# Designing a minibinder against a Streptomycetaceae PIN domain protein

The target was a PIN domain-containing protein from Streptomycetaceae, and the sequence used may be one domain of it. The binder was a helical, 91-residue minibinder.

Target sequence: MIILDTSAVTALASGHKALNALAVNVTASGDRLLVPALCLAQAEADHSGASRAVLGYPCTEVEPLGQIDAPAVGTMFRDGYGGIDTCHALYTALRRTGTGGMPILLTDDENRYPPGILAIGIDTPGMLGFH

Starting binder sequence: MSKEFEKLIKEIYKFLKNSKKISPEELQKIILDFIKEIIIYVLFSPSKEIIREAIKAVKKLKKFAKKKGGNYLLQQVLKNALNYLKKLLKR

Computed backbone of the complex, before any changes:
Amino acid sequence: MIILDTSAVTALASGHKALNALAVNVTASGDRLLVPALCLAQAEADHSGASRAVLGYPCTEVEPLGQIDAPAVGTMFRDGYGGIDTCHALYTALRRTGTGGMPILLTDDENRYPPGILAIGIDTPGMLGFH
Amino acid sequence: MSKEFEKLIKEIYKFLKNSKKISPEELQKIILDFIKEIIIYVLFSPSKEIIREAIKAVKKLKKFAKKKGGNYLLQQVLKNALNYLKKLLKR
């Protein structure tokens, strides 16, 4: 399972080569691109039409901000874990890890997330080498 | 198997063989970087051969991290990475 934060959503919507290639491979491998709702909202606020572009990929799925999730994300935001969209991405990764998965979080800045989260920079040499 | 993936595997085995005194923070960074590179190769070039080699490498990294006293978070990431790769192999 792969999670896109706001920066990765924006990059995919804008035609980022490695992320476009990844979306093709994710569809073929049967994995999913999970988009936290607050990251999608922030990306659309930043760039009109970004949500439509990203959700056009068959492998994308929105992670909702439900009744239990919203207070938890709000608490993380109050505690200084980052912007509220970053908090939703981090919360999603933590929750999915707790259910026995290994979420892979794609971001433009791996340092945004604690080291227990497998965050991969979309512009690292490894990612750029596969486009 | 690509030459770049073979080079990554050789770098991992060289690290495991030639490891010196390493701080817990440095151990975590190096092993997490290796896991990230393995995952990238598997996501972009998934073949049973690559996935089998990735599983071997992650098993060795997991054993090494346990031997060197890697913290609970590093141990959990290695366990989860191994389980993920094993699931991919069965598909």
């Amino acid at each position: 399972m792969i999670i896109l934060d706001t920066s990765a959503v924006t990059a995919l919507a804008s035609g980022h080569k490695a992320l476009n290639a990844l979306a093709v491979n994710v569809t073929a491998s049967g994995d999913r691109l999970l988009v936290p709702a607050l990251c999608l909202a922030q990306a659309e606020a930043d760039h009109s039409g970004a949500s439509r572009a990203v959700l056009g990929y068959p492998c994308t799925e929105v992670e909702p901000l439900g009744q239990i999730d919203a207070p938890a994300v709000g608490t993380m935001f109050r505690d200084g874990y980052g912007g509220i969209d970053t908090c939703h991405a981090l919360y999603t990764a933590l929750r999915r890890t707790g259910t026995g998965g290994m979420p892979i979080l794609l971001t433009d800045d791996e340092n945004r997330y604690p080291p227990g989260i497998l965050a991969i920079g979309i512009d690292t040499p490894g990612m750029l080498g596969f486009h | 198997m690509s030459k770049e993936f073979e080079k990554l595997i050789k770098e991992i085995y060289k690290f495991l063989k030639n490891s010196k005194k390493i701080s817990p923070e440095e151990l975590q960074k190096i092993i997490l970087d290796f896991i990230k590179e393995i995952i990238i190769y598997v996501l972009f070039s998934p073949s049973k051969e690559i996935i089998r080699e990735a599983i071997k490498a992650v098993k060795k990294l997991k054993k090494f991290a346990k031997k060197k006293g890697g913290n609970y978070l590093l141990q959990q990431v290695l366990k989860n990475a191994l389980n993920y790769l094993k699931k991919l192999l069965k598909r």

The site was a largely hydrophobic patch formed by the target's strand residues Ile2, Ile104 and Ile120, helical Leu22, and loop residues Met102, Met127 and Phe130, with acidic Glu110 alongside. The starting binder met it mainly through helices 2 and 4.

All structures were modeled, and the effects on binding are estimates that no experiment has tested. Each round made a mutation in the working design, the best binder up to that point, and was judged against it.

## Round 1: Lys36 to Arg

Binder Lys36, in helix 2, packed against and formed a salt bridge with target Glu110, and hydrogen-bonded to the backbone of target Ala119. The model predicted impaired binding with Arg. No reliable pose emerged, but the broader guanidinium group may have fitted poorly despite keeping the charge.

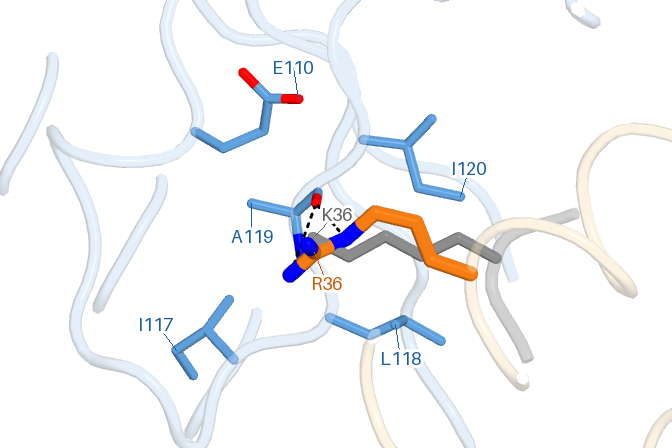
Lys36 to Arg near target Glu110 and Ala119, with the old side chain gray, the new one orange and target residues blue. Each close-up shows one of several predicted models, with close polar atoms joined by dashes; the discussion ignores those that don't recur across predictions.

## Round 2: Lys36 to Val

The same lysine, linking target Glu110 and Ala119, became Val. The computed binding outlook was negative. The model could not place this variant confidently; a short, uncharged side chain presumably could replace neither polar link.

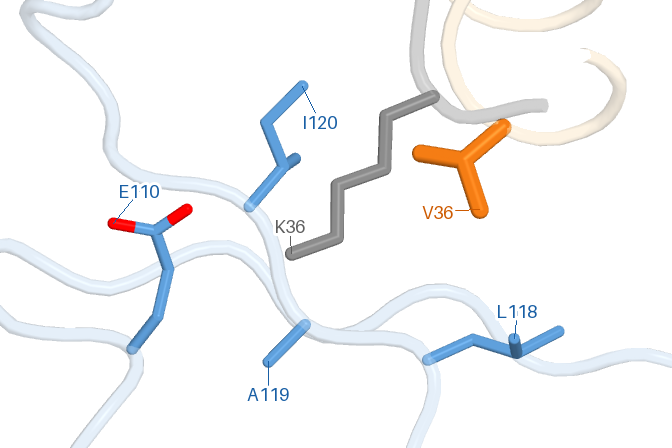
Lys36 to Val beside target Glu110, Leu118, Ala119 and Ile120.

## Round 3: Leu43 to Met

Binder Leu43, in helix 2, rested on target Ile2, Leu22 and Ile104. Changing it to Met seemed to hurt predicted binding. The pose became uncertain, suggesting that a flexible, unbranched chain could not stand in for leucine's compact shape.

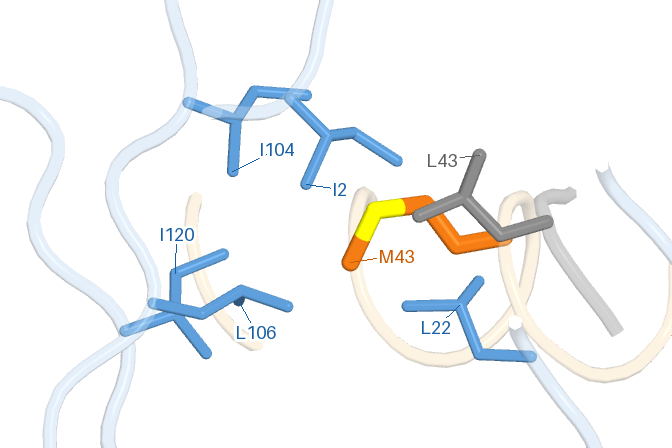
Leu43 to Met among target Ile2, Leu22 and Ile104.

## Round 4: Ala81 to Gly

Binder Ala81, in helix 4, only grazed target Met102. With Gly, modeled binding was essentially unaltered, and the mutation was not kept. Glycine made a similarly faint contact with target Leu118, so the methyl group probably contributed little.

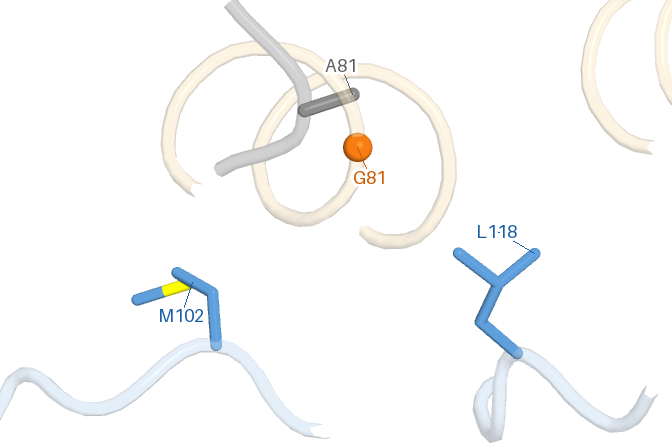
Ala81 to Gly near target Met102 and Leu118.

## Round 5: Leu43 to Ser

Binder Leu43, seated against target Ile2, Leu22 and Ile104, became Ser. The predicted outlook for binding was negative. No dependable pose was found. A small polar residue would likely leave this greasy surface uncovered, another poor match for leucine's shape.

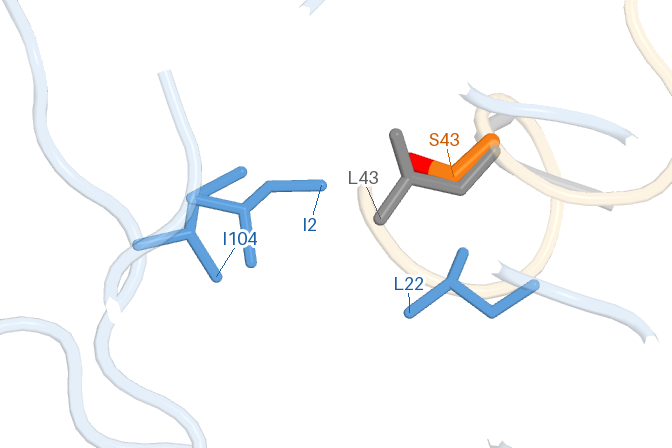
Leu43 to Ser, laid onto the earlier design's pose, with target Ile2, Leu22 and Ile104.

## Round 6: Leu32 to Phe

Binder Leu32, in helix 2, lightly brushed target Pro115. Changing it to Phe seemed to do nothing for predicted binding, so Leu stayed. The ring also just skimmed that proline, suggesting the position was too peripheral to use extra bulk.

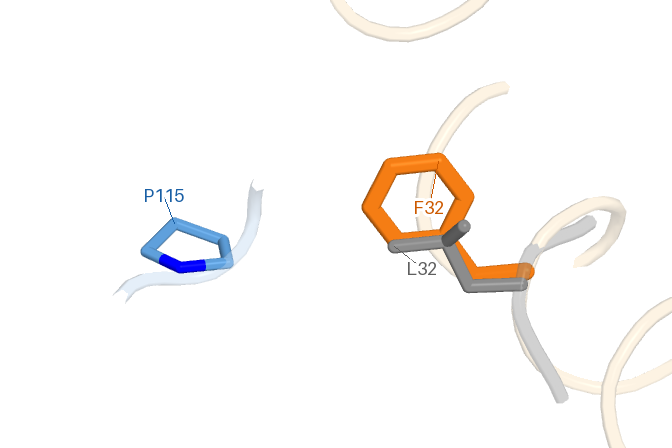
Leu32 to Phe beside target Pro115.

## Round 7: Tyr84 to Arg

Binder Tyr84, in helix 4, lay against target Met102 and Ile104. The model indicated impaired binding with Arg. It gave no trustworthy pose, plausibly because a flexible, charged chain covered these nonpolar residues less well than a ring.

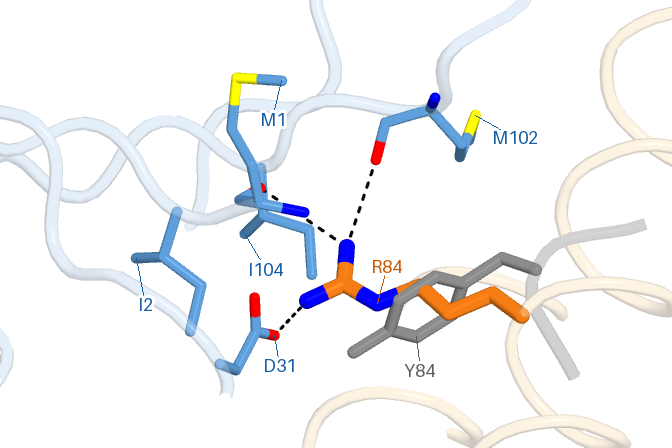
Tyr84 to Arg near target Asp31, Met102 and Ile104.

## Round 8: Ile39 to Arg

Binder Ile39, in helix 2, packed on target Ile104 and Ile120. For Arg, the computed binding outlook was unfavorable. The variant lacked a convincing pose; arginine was probably too long and polar for this hydrophobic seat.

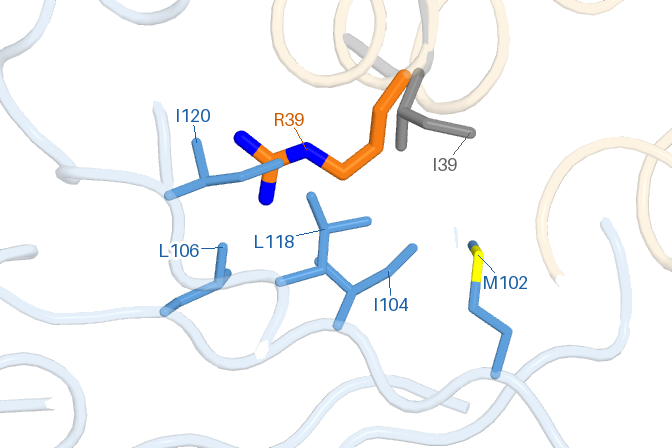
Ile39 to Arg, laid onto the earlier design's pose, near target Ile104 and Ile120.

## Round 9: Ile40 to Tyr

Binder Ile40, in helix 2, touched target Ile120, Gly126, Met127 and Phe130. Changing it to Tyr seemed to help predicted binding, and this became the working design.

The pose shifted, with Tyr40 lying on target Ile120 and Pro125. Binder Phe44 traded target Met127 for Leu19, and binder Arg91 exchanged a backbone hydrogen bond to target Ser29 for a salt bridge with target Asp31. The broad ring may have reseated the binder, spreading the benefit beyond its own contacts.

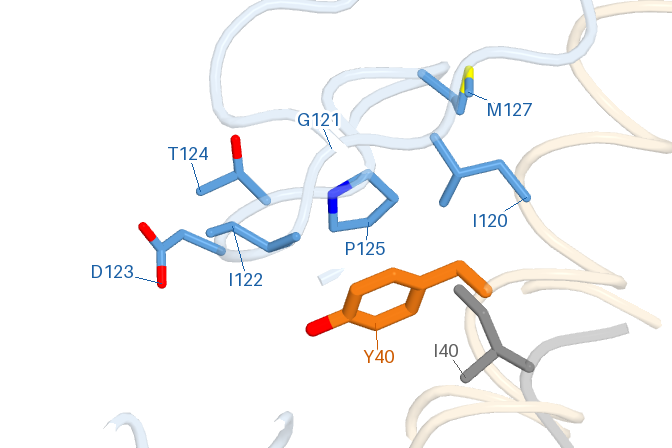
Ile40 to Tyr with target Ile120, Pro125 and Met127.

## Round 10: Glu11 to Tyr

Binder Glu11, in helix 1, leaned on target Phe130. The model predicted greatly improved binding with Tyr, which joined Tyr40 in the working design.

Tyr11 packed on target Leu128 and Phe130. Binder Tyr41 gained packing and a backbone hydrogen bond with target Phe130, while binder Tyr40 swapped target Pro125 for His131. An aromatic ring probably suited the target's hydrophobic C-terminal tail better than a carboxylate, helping it settle against the binder.

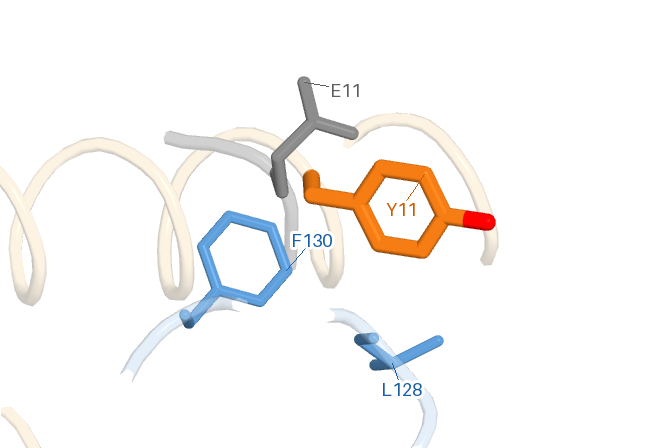
Glu11 to Tyr beside target Leu128 and Phe130.

## Round 11: Phe44 to Met

Binder Phe44, in helix 2, now nestled among target Ala18, Leu19, Leu22 and Leu106. With Met, the predicted binding outlook was strongly negative.

Methionine reached only Ala18 and Leu22, and likely underfilled the space. Along the target's tail, binder Tyr11 lost Leu128, and binder Glu37 lost a hydrogen bond to the Met127 backbone while gaining contact with Phe130.

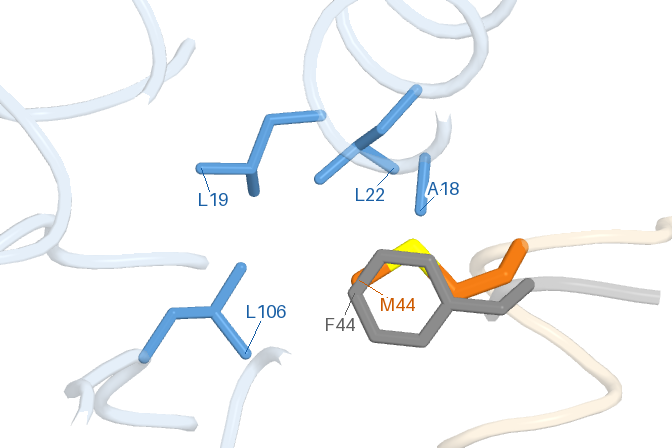
Phe44 to Met among target Ala18, Leu19, Leu22 and Leu106.

## Round 12: Phe34 to Tyr

Binder Phe34, in helix 2, sat against target Leu128. Changing it to Tyr seemed to hurt modeled binding. Tyrosine kept that contact, so the contacts did not explain the result.

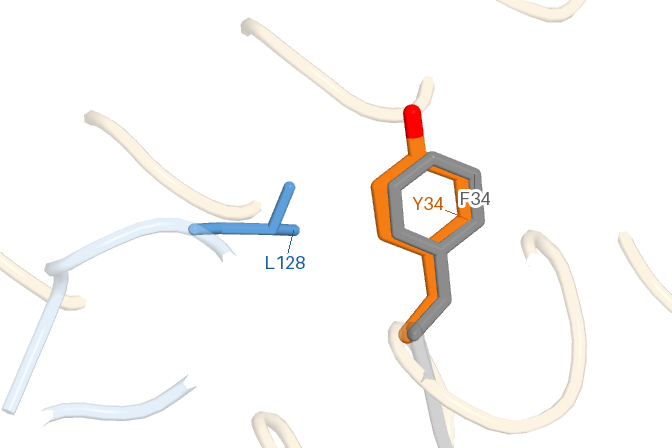
Phe34 to Tyr beside target Leu128.

## Round 13: Tyr40 to Ser

Binder Tyr40 packed on target Ile120 and His131. The model predicted severely impaired binding with Ser.

Serine gave up both for a hydrogen bond to the backbone of target Gly126, which binder Tyr41 now also touched. Binder Lys7 and Leu8 lost target Phe130, and binder Tyr11 lost target Leu128. The ring at position 40 may have helped hold the tail against helix 1.

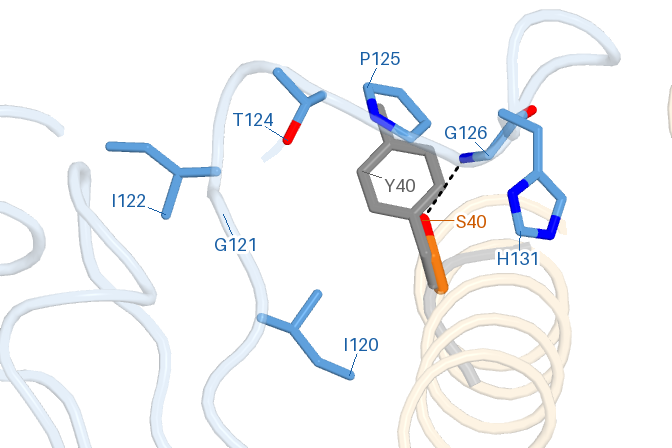
Tyr40 to Ser near target Ile120, Gly126 and His131.

## Round 14: Ile39 to Tyr

Binder Ile39 now contacted target Met102, Ile104 and Ile120. For Tyr, the computed binding outlook was negative.

Tyr39 kept Met102 and Ile104 but lost Ile120. Binder Tyr84 lost target Met102 and Ile104, and binder Tyr11 lost target Leu128, although binder Asn80 gained a hydrogen bond to the backbone of target Gly100. Like arginine, tyrosine was probably too large here.

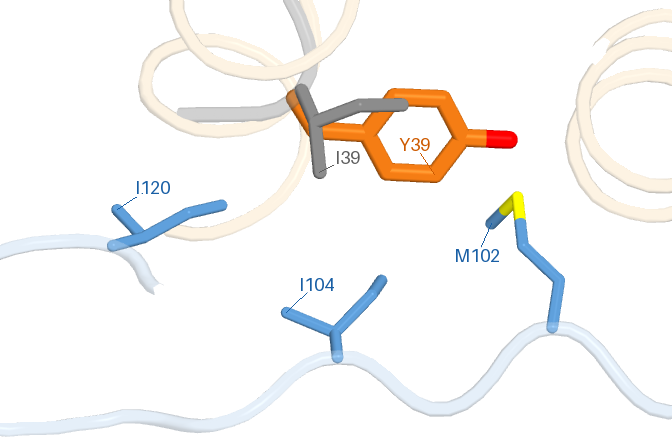
Ile39 to Tyr with target Met102, Ile104 and Ile120.

## Round 15: Val77 to Leu

Binder Val77, in helix 4, scarcely reached target Leu118. Changing it to Leu seemed to help predicted binding, and the mutation entered the working design. Leucine packed on target Met102, probably thanks to its longer reach; it also generally favors helices more than valine does.

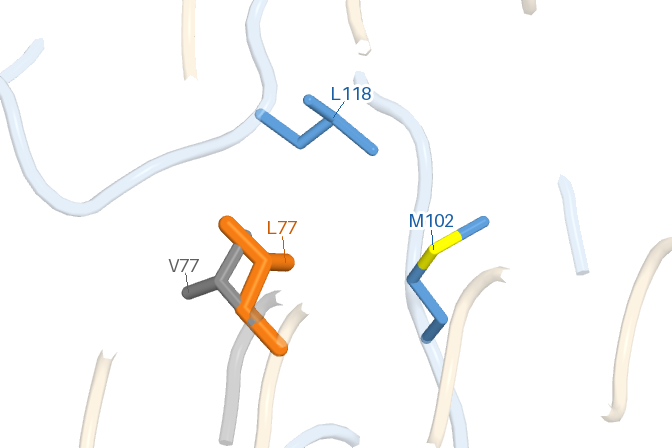
Val77 to Leu near target Met102 and Leu118.

## Round 16: Tyr40 to Ala

Binder Tyr40, resting on target Ile120 and His131, became Ala. The model pointed to greatly impaired binding.

Alanine touched only target Pro125. Binder Lys36 lost target Ile120, while binder Arg91 regained its backbone hydrogen bond to target Ser29. Since Ser had fared similarly, lost bulk was a likelier cause than polarity.

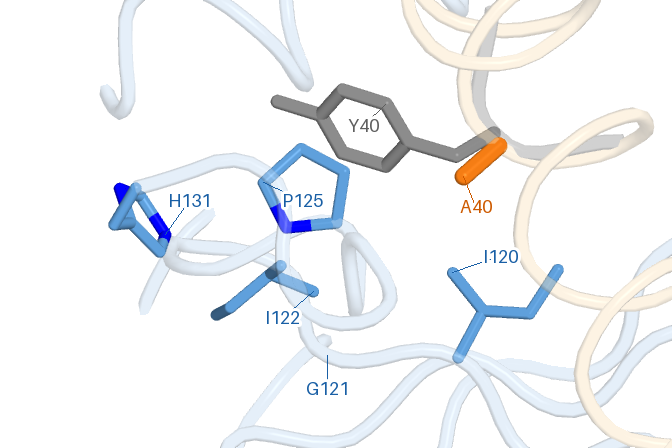
Tyr40 to Ala near target Ile120, Pro125 and His131.

## Round 17: Lys36 to Arg, with Tyr11, Tyr40 and Leu77 present

Binder Lys36 still bonded to target Glu110 and the Ala119 backbone, and now packed on target Leu118 and Ile120. With Arg, the predicted binding outlook was negative.

Arginine kept the backbone hydrogen bond and touched Glu110, but lost the salt bridge and the packing on Leu118 and Ile120. Binder Leu32 gained packing on target Pro115. The spot appeared to need lysine's geometry as well as its charge.

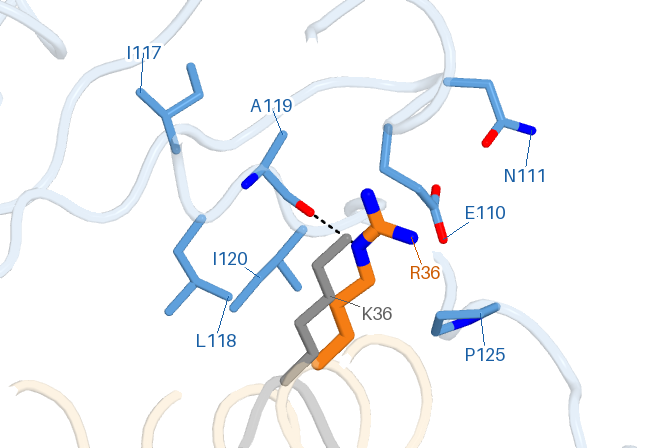
Lys36 to Arg with target Glu110, Leu118, Ala119 and Ile120.

## Round 18: Asn80 to Leu

Binder Asn80, in helix 4, lay against target Met102. Changing it to Leu seemed to make little difference to predicted binding, so Asn stayed. Leucine made the same contact, suggesting that polarity mattered little here.

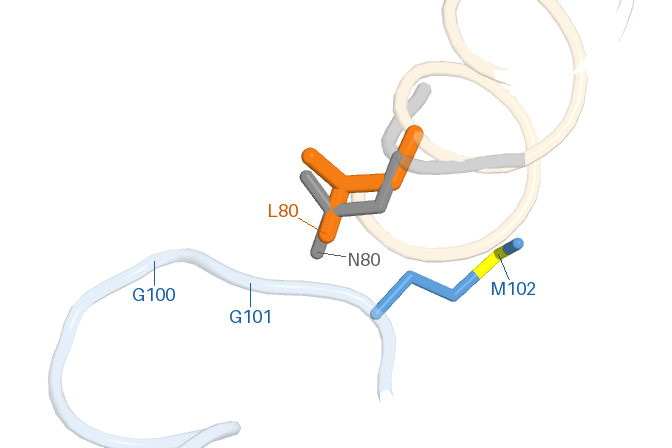
Asn80 to Leu near target Gly100, Gly101 and Met102.

## The final design

The best design came from round 15 and carried Glu11 to Tyr, Ile40 to Tyr and Val77 to Leu. It was predicted to bind far better than the starting design, with a confidently modeled interface.

Final binder sequence: MSKEFEKLIKYIYKFLKNSKKISPEELQKIILDFIKEIIYYVLFSPSKEIIREAIKAVKKLKKFAKKKGGNYLLQQLLKNALNYLKKLLKR

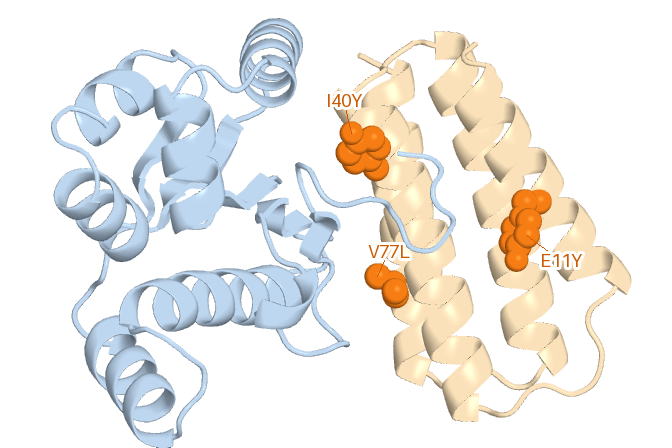
The final complex, with the target pale blue, the binder pale orange and the side chains that differ from the start as orange spheres.

## What this target wants from a binder

The predictions favored closely fitted hydrophobic residues along binder helix 2: compact Ile39 on target Ile104 and Ile120, branched Leu43 on target Leu22 and Ile104, and a Phe44 ring among target Ala18, Leu19, Leu22 and Leu106. Beside them, binder Lys36 supplied the preferred link to target Glu110 and the Ala119 backbone.

Near the target's tail, they favored binder aromatics: Tyr40 on Ile120 and His131, Tyr11 on Phe130, and Phe34 on Leu128. On binder helix 4, they favored Leu77 and Tyr84 covering target Met102, while the swaps tried at positions 32, 80 and 81 mattered little.

The predictions argued against small residues at binder position 40, oversized ones at 39, and arginine on the hydrophobic patch at 39 or 84. Even conservative swaps were disfavored at 34, 36, 43 and 44, so matching the general chemistry of a side chain did not appear to be enough.